Side-chain swaps in a nanobody against a pyocin immunity protein

Target, a pyocin immunity protein from Vibrionaceae: MNYLDFIGCTYQDLVKNPKFAALITGNVPSTMDGYTEEFYIRTFDNGLEFQFDANSSVLKLIVATNPNFFMGDLKNISSKELVHQMMGKPVESMLEKKVPVLGVVGAWDKYKSVNGHAIQVLYEVGSAKVKSVFYR

Starting binder, a 120-residue nanobody (VHH): EVQLVESGGGLVQPGGSLTLSCAASGSNFDDYAMAWYRQAPGKKRELVAGITSRGNPIYMDSVKGRFTISRDNAKNSVYLQMNSLRAEDTAVYYCAADIIDRTGTMYEYWGQGTLVTVSS

Predicted starting complex, target first:
Amino acid sequence: MNYLDFIGCTYQDLVKNPKFAALITGNVPSTMDGYTEEFYIRTFDNGLEFQFDANSSVLKLIVATNPNFFMGDLKNISSKELVHQMMGKPVESMLEKKVPVLGVVGAWDKYKSVNGHAIQVLYEVGSAKVKSVFYR
Amino acid sequence: EVQLVESGGGLVQPGGSLTLSCAASGSNFDDYAMAWYRQAPGKKRELVAGITSRGNPIYMDSVKGRFTISRDNAKNSVYLQMNSLRAEDTAVYYCAADIIDRTGTMYEYWGQGTLVTVSS
């Protein structure tokens, strides 16, 4: 199932969508402590997280942390080497670096899907292991 | 996005003191790491002091014991108290705000700077 079509939909419309409703199965939106600009909801199996703008209720970001829930050519891919083999040269990337005050920031690669959605692969600090994949 | 405005620069004698202020406008000030940088004529911009979103300060070695960074999240402000000023502290001082989002993307915002001149 391609969840990218949910991006740009409102939470109110998505809860009426049978495919989305089945994924979230009784879960309710949550917020991060001290942060009111976003809310999120996870699938019950913890495979995906959907992050919404708090003001518009529009879905802005899909987060996957388990390789089984990565989409397309990234499915079941958990290393930087394999990401590059399957996806090719990223359209933008950043190496791991130390930033004043913020500390060490993990590396990432950006790609575009066939449909023009942005795909960002974030790697663990200190390794080439995939930490998360973000779809926008 | 955040906009930053520095104030408090000026002319001061060696050994004197000065307090720089940086007022932030925009949302989410509490989430930003804040820093003071300086750039002397003909030199690269360098970190002077930083303070994490949780209030933990860091300092370059040459200013430790003389400068104190602090933040007041209720006022969306960060301060640099500069004591025992020396001629080599003469520079344009810049306030910066830094944040990294959950995707690893960094955002950095700068003020326009305030001049500090230390001379007799």

The target site includes a loop running from M32 to E37, a hydrophobic patch around V99, V101, L102 and V105, and strands bearing R42, E49, Q51, W108, Q120, F134 and R136. The binder's CDR1 meets the loop, all three CDRs reach the patch, and CDR3 lies against the strands. Numbering is sequential along each chain, and residues belong to the binder unless marked as the target's.

Structures and binding effects are computed rather than measured, with a model scoring each interface. Every round starts from the parent, the best design so far.

Q: Round 1 makes N28→K/A35→F/G50→W. How does it compare with the starting design?

A: It is far inferior by the score. In CDR1, N28 rests against target Y35 and hydrogen-bonds to target E37, while A35 and CDR2's G50 only graze target V101. The variant has no reliable pose, so crowding by the two aromatic rings is just one possible cause.

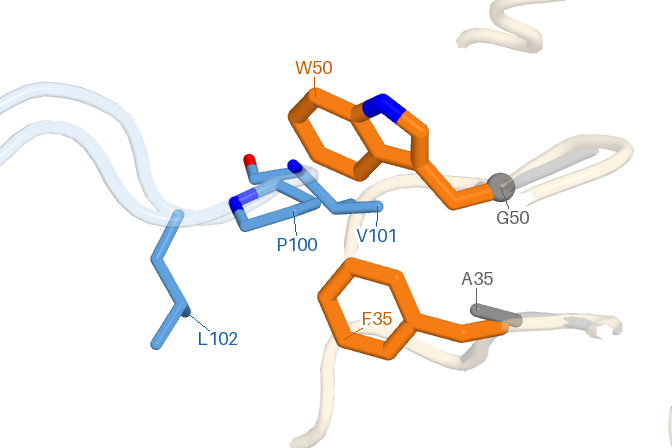
G50→W/A35→F overlaid on the parent's pose near target P100, V101 and L102, with old side chains gray, new ones orange and target residues blue. Each close-up shows one of several predicted models, with close polar atoms joined by dashes; the discussion ignores those that don't recur across predictions.

Q: What does T52→F/R102→N/M106→I do in round 2?

A: It is predicted to diminish binding. In the parent, T52 of CDR2 brushes target V101, M106 contacts target V99, and R102 forms a salt bridge with target E49 while touching target Q51. Asparagine cannot keep that charge pairing, but with three swaps and an uncertain pose, the blame stays unassigned.

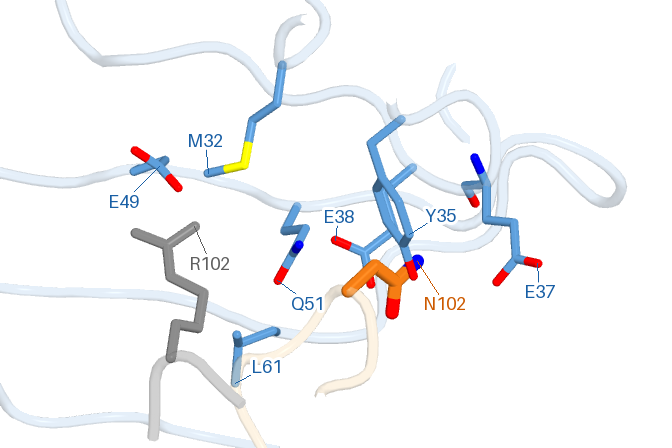
R102→N overlaid on the parent's pose near target E49 and Q51.

Q: Round 3 tries T103→W in CDR3. What follows?

A: The variant is inferior by the score. T103 hydrogen-bonds to target Q120 through both backbone and side chain, and lies against target F134. Tryptophan lacks the hydroxyl and may be too bulky, though it cannot be placed with confidence.

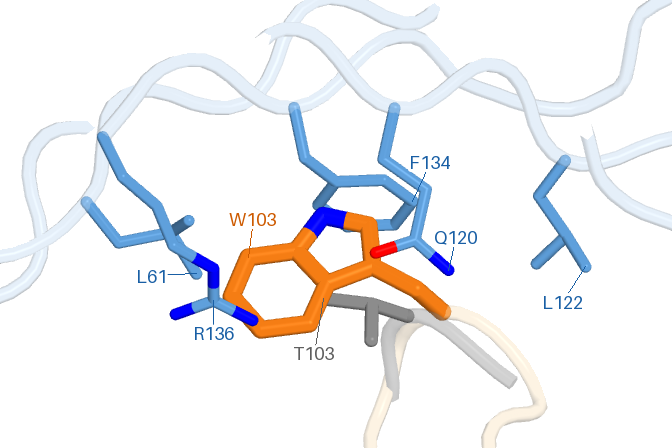
T103→W overlaid on the parent's pose near target Q120 and F134.

Q: How does G50→D/I100→L/G104→I fare in round 4?

A: Predicted binding falls sharply. The parent's G50 sits at the edge of target V101, I100 contacts target L102 and V105, and the G104 backbone hydrogen-bonds to target W108. Replacing glycines adds bulk and restricts the backbone, which could distort the loops, but no dependable pose shows which swap matters.

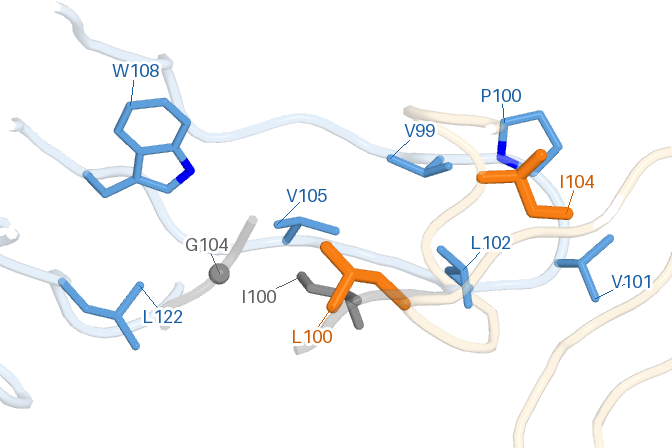
I100→L/G104→I overlaid on the parent's pose near target L102, V105 and W108.

Q: Round 5 makes D101→Y in CDR3. What is the effect?

A: It is predicted to diminish binding greatly. D101 forms a salt bridge with target R136, which a large, neutral tyrosine cannot reproduce. Lost charge or added bulk may be responsible, as the new arrangement is uncertain.

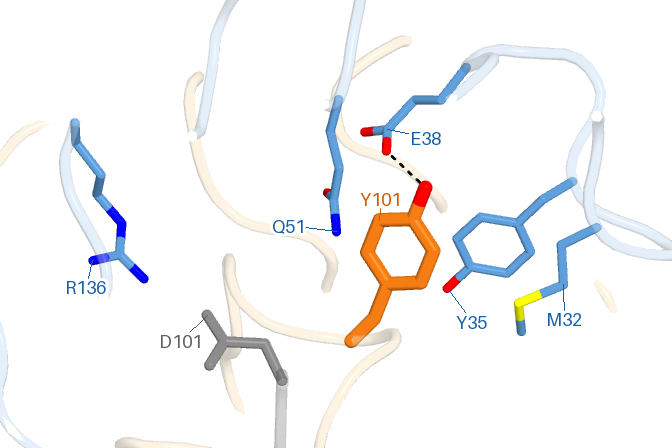
D101→Y with target Y35, Q51 and R136.

Q: What happens with T103→V in round 6?

A: By the score, it is far inferior. Valine is about threonine's size but lacks the hydroxyl that bonds to target Q120. Together with round 3, this suggests that polarity matters here, although neither variant yields a trustworthy pose.

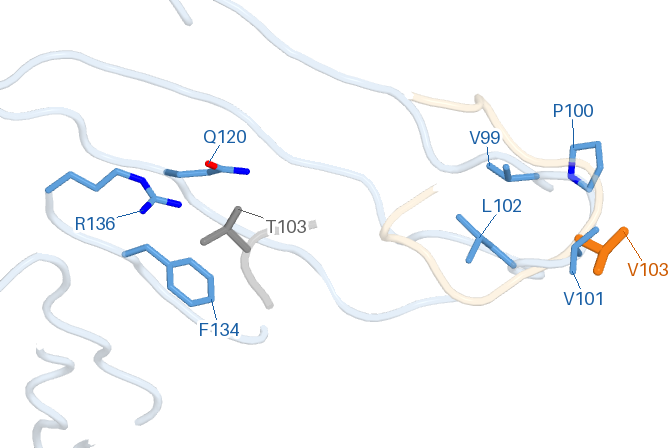
T103→V overlaid on the parent's pose near target Q120, F134 and R136.

Q: Round 7 combines N28→I/R102→P/E108→D. How does it do?

A: A large loss of binding is predicted. Isoleucine cannot supply N28's side-chain hydrogen bond to target E37, and proline removes the charge facing target E49 while constraining CDR3. E108, also in CDR3, has no lasting target contact. Without a firm pose, these effects cannot be separated.

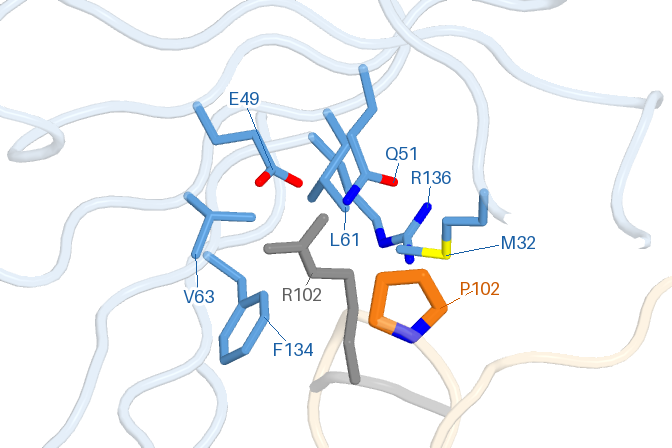
R102→P with target E49, Q51 and L61.

Q: What comes of I100→F in round 8?

A: This variant is far inferior by the score, so the starting design is still the parent. I100 nestles against target L102 and V105. Phenylalanine is also hydrophobic, so its broad, rigid ring may be the problem, though its placement is unresolved.

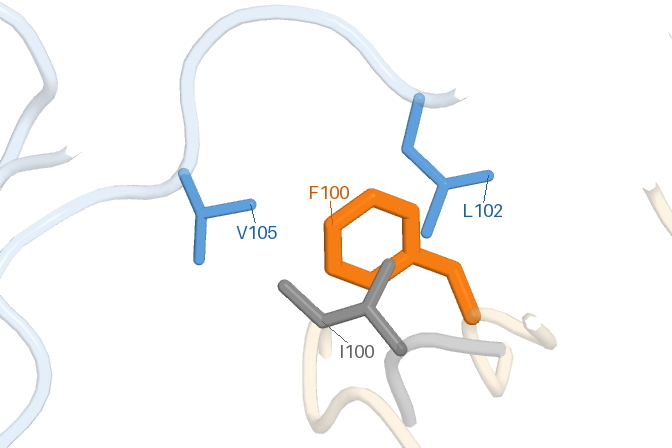
I100→F with target L102 and V105.

Q: Round 9 tries M106→V in CDR3. What is the result?

A: It is predicted to boost binding and becomes the parent. Valine keeps methionine's contact with target V99 and adds target V105, suggesting that a compact, branched side chain suits this patch. The gain comes even though I100 loses target L102 and R102 nears the similarly charged target R42.

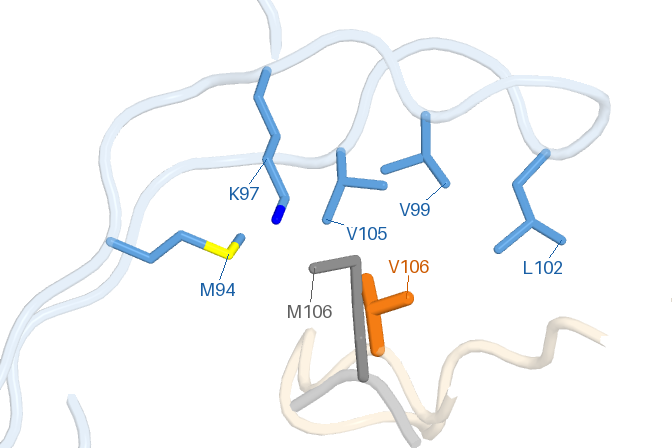
M106→V with target V99 and V105.

Q: How does D31→I in CDR1 fare in round 10?

A: It is superior by the score and is carried forward. D31 has no steady partner, whereas isoleucine lies against target G34 and Y35, plausibly burying nonpolar surface beside the ring. Elsewhere, I100 gains target V99 and L102, V106 trades target V105 for target M94, and D98 loses target L102.

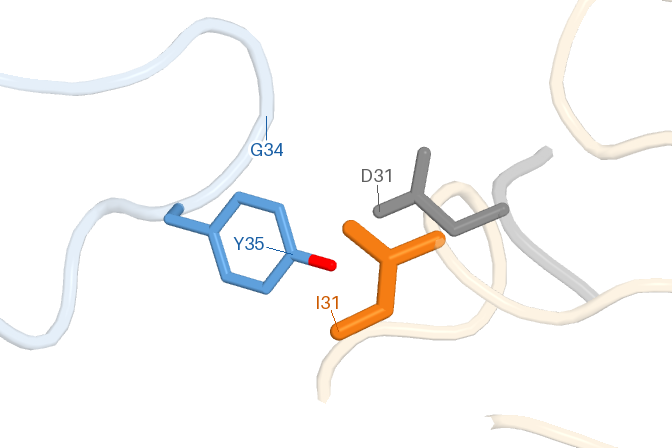
D31→I with target G34 and Y35.

Q: Round 11 makes D30→R/D98→I/I99→W. What is the outcome?

A: The trio is predicted to boost binding and gives the new parent. In CDR1, an unengaged aspartate becomes an arginine that forms a salt bridge with target D33 and touches target G34. In CDR3, position 98 goes from an acid against target V99 to a hydrophobe against target L102, and W99 leans on target Y35, which I99 only skims. N28 also gains contact with target Y35 and a hydrogen bond to the target T36 backbone. Each swap looks chemically suitable, but none is tested alone here.

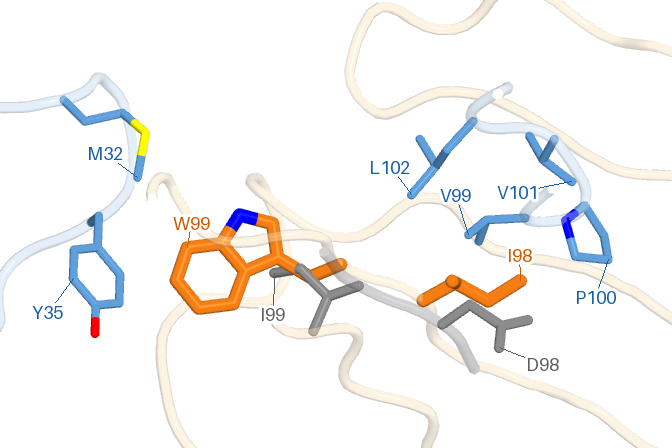
D98→I/I99→W with target Y35, V99 and L102.

Q: What does I98→L do in round 12?

A: The score is about level, and the parent keeps I98. Leucine retains the contact with target L102 and adds target V101. Either aliphatic shape seems to serve, and an extra contact need not bring a gain.

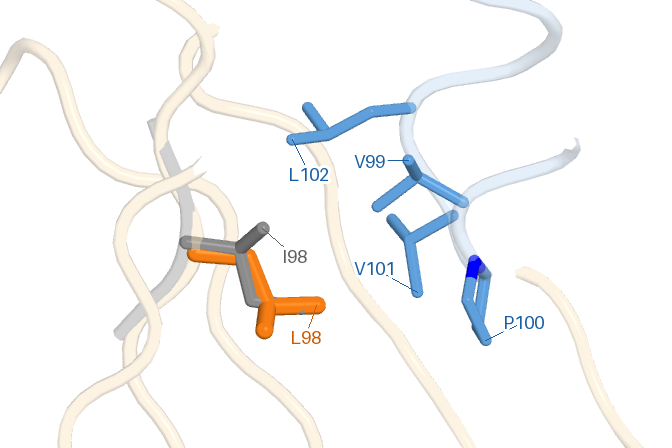
I98→L with target V101 and L102.

Q: Round 13 tries R30→L. How does it compare?

A: Predicted binding is essentially unchanged, so R30 stays. Leucine gives up both the salt bridge with target D33 and the contact with target G34. That bridge apparently adds little, perhaps because water competes for the charges.

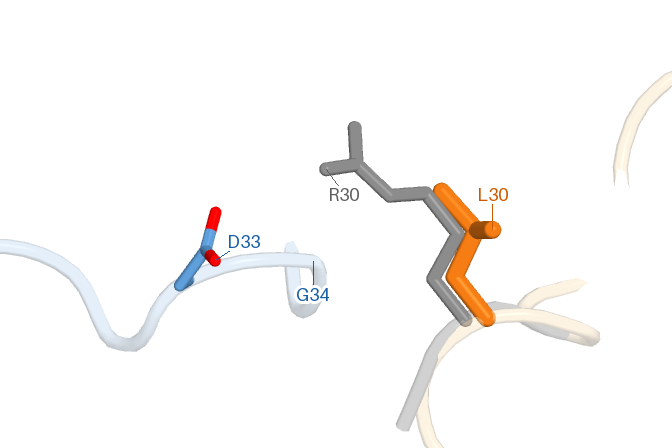
R30→L with target D33 and G34.

Q: What follows from N28→D in round 14?

A: It roughly ties with the parent by the score and is not kept. Aspartate still touches target Y35, but loses the hydrogen bond to target T36 and puts negative charge near target E37. Meanwhile R102 regains target Q51. The contacts do not show whether these changes cancel or are simply minor.

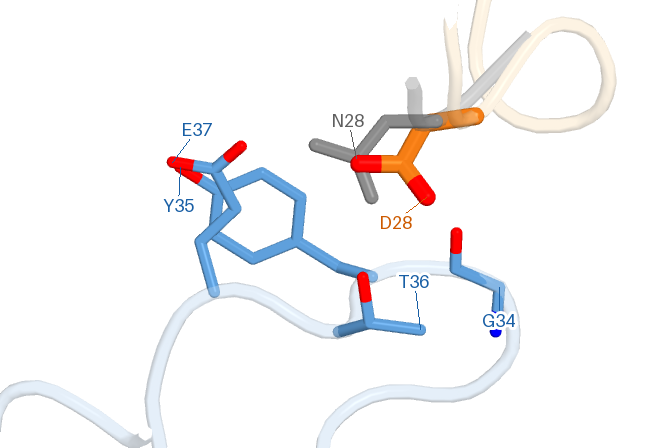
N28→D with target Y35, T36 and E37.

Q: Round 15 combines R30→N/W99→F/R102→Y. What happens?

A: The set is predicted to diminish binding. N30 hydrogen-bonds to the target G34 backbone in place of the bridge to target D33, F99 leaves target Y35 and merely brushes target L102, and N28 loses its bond to target T36. Y102 contacts target M32 and Q51 but forfeits the salt bridge with target E49. That loss is a reasonable suspect, although R102 is never changed alone.

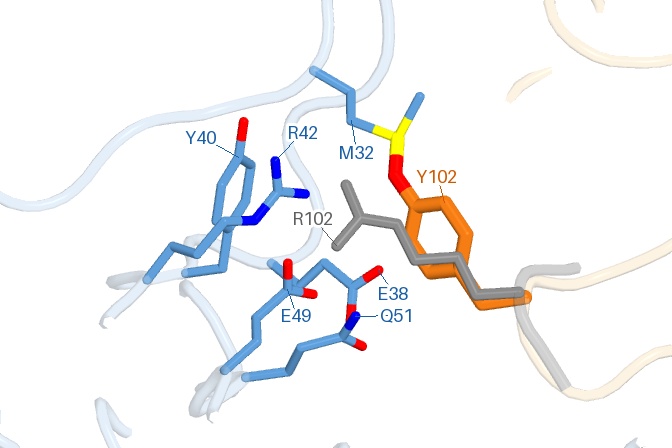
R102→Y with target M32, R42, E49 and Q51.

Q: How does V106→M fare in round 16?

A: It is inferior by the score, and V106 stays. Both side chains touch target V99, and the only contact lost is between R30 and target G34. The contacts explain little, but the preference for valine agrees with round 9.

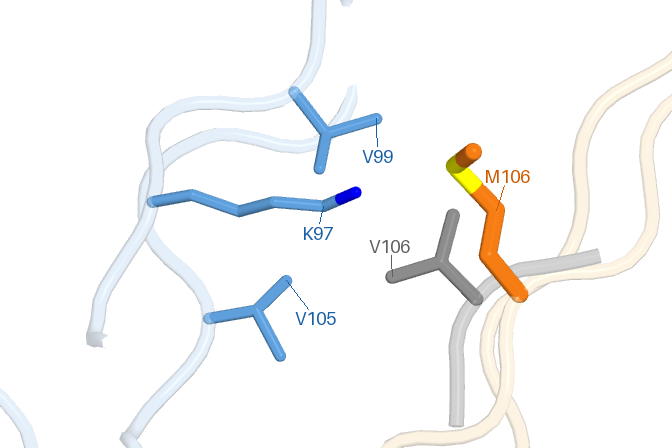
V106→M with target K97, V99 and V105.

Q: Round 17 makes W99→R. What is the effect?

A: Predicted binding holds about steady, and the parent stands. Arginine only grazes target Y35 and L102, and N28 loses its contacts with target Y35 and T36. Tryptophan's fit against the tyrosine therefore seems dispensable.

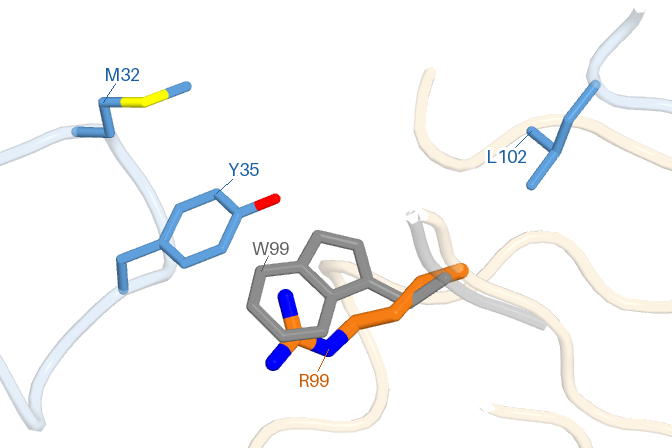
W99→R with target M32, Y35 and L102.

The best design overall comes from round 11. It carries D30→R/D31→I/D98→I/I99→W/M106→V, is far superior to the start by the score, and has a confidently predicted interface.

Its sequence: EVQLVESGGGLVQPGGSLTLSCAASGSNFRIYAMAWYRQAPGKKRELVAGITSRGNPIYMDSVKGRFTISRDNAKNSVYLQMNSLRAEDTAVYYCAAIWIDRTGTVYEYWGQGTLVTVSS

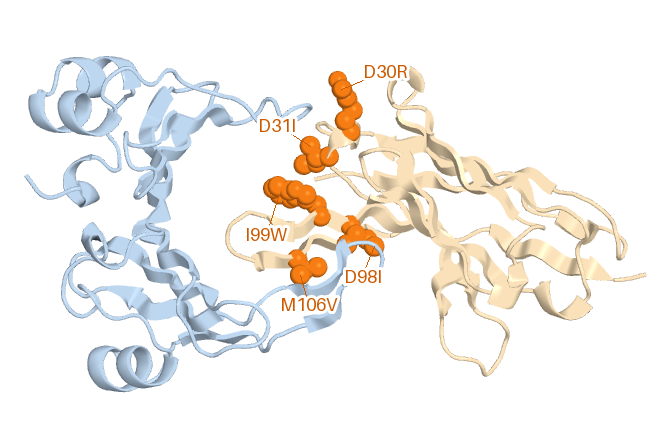
The final complex, with the target pale blue, the binder pale orange and side chains that differ from the start as orange spheres.

The predictions favor aliphatic side chains on the target's nonpolar surfaces. The clearest cases are valine at 106 against target V99 and isoleucine at 31 against target G34 and Y35. Isoleucine suits position 100, against target V99, L102 and V105, while isoleucine or leucine serves at 98. A33 and I58 also touch target V101 but are untested.

On the target's strands, the predictions favor keeping the CDR3 tip intact: aspartate at 101, although its initial bridge to target R136 is not among the final contacts, and threonine at 103 beside target Q120 and F134. Arginine at 102, for target E49, and glycine at 104, for target W108, also look worth keeping, on the evidence of combined swaps only. Positions 28, 30 and 99 each tolerate a change of chemistry. The swaps to avoid are phenylalanine at 100, tyrosine at 101, valine or tryptophan at 103, methionine at 106 and, less certainly, larger side chains at 35 and 50.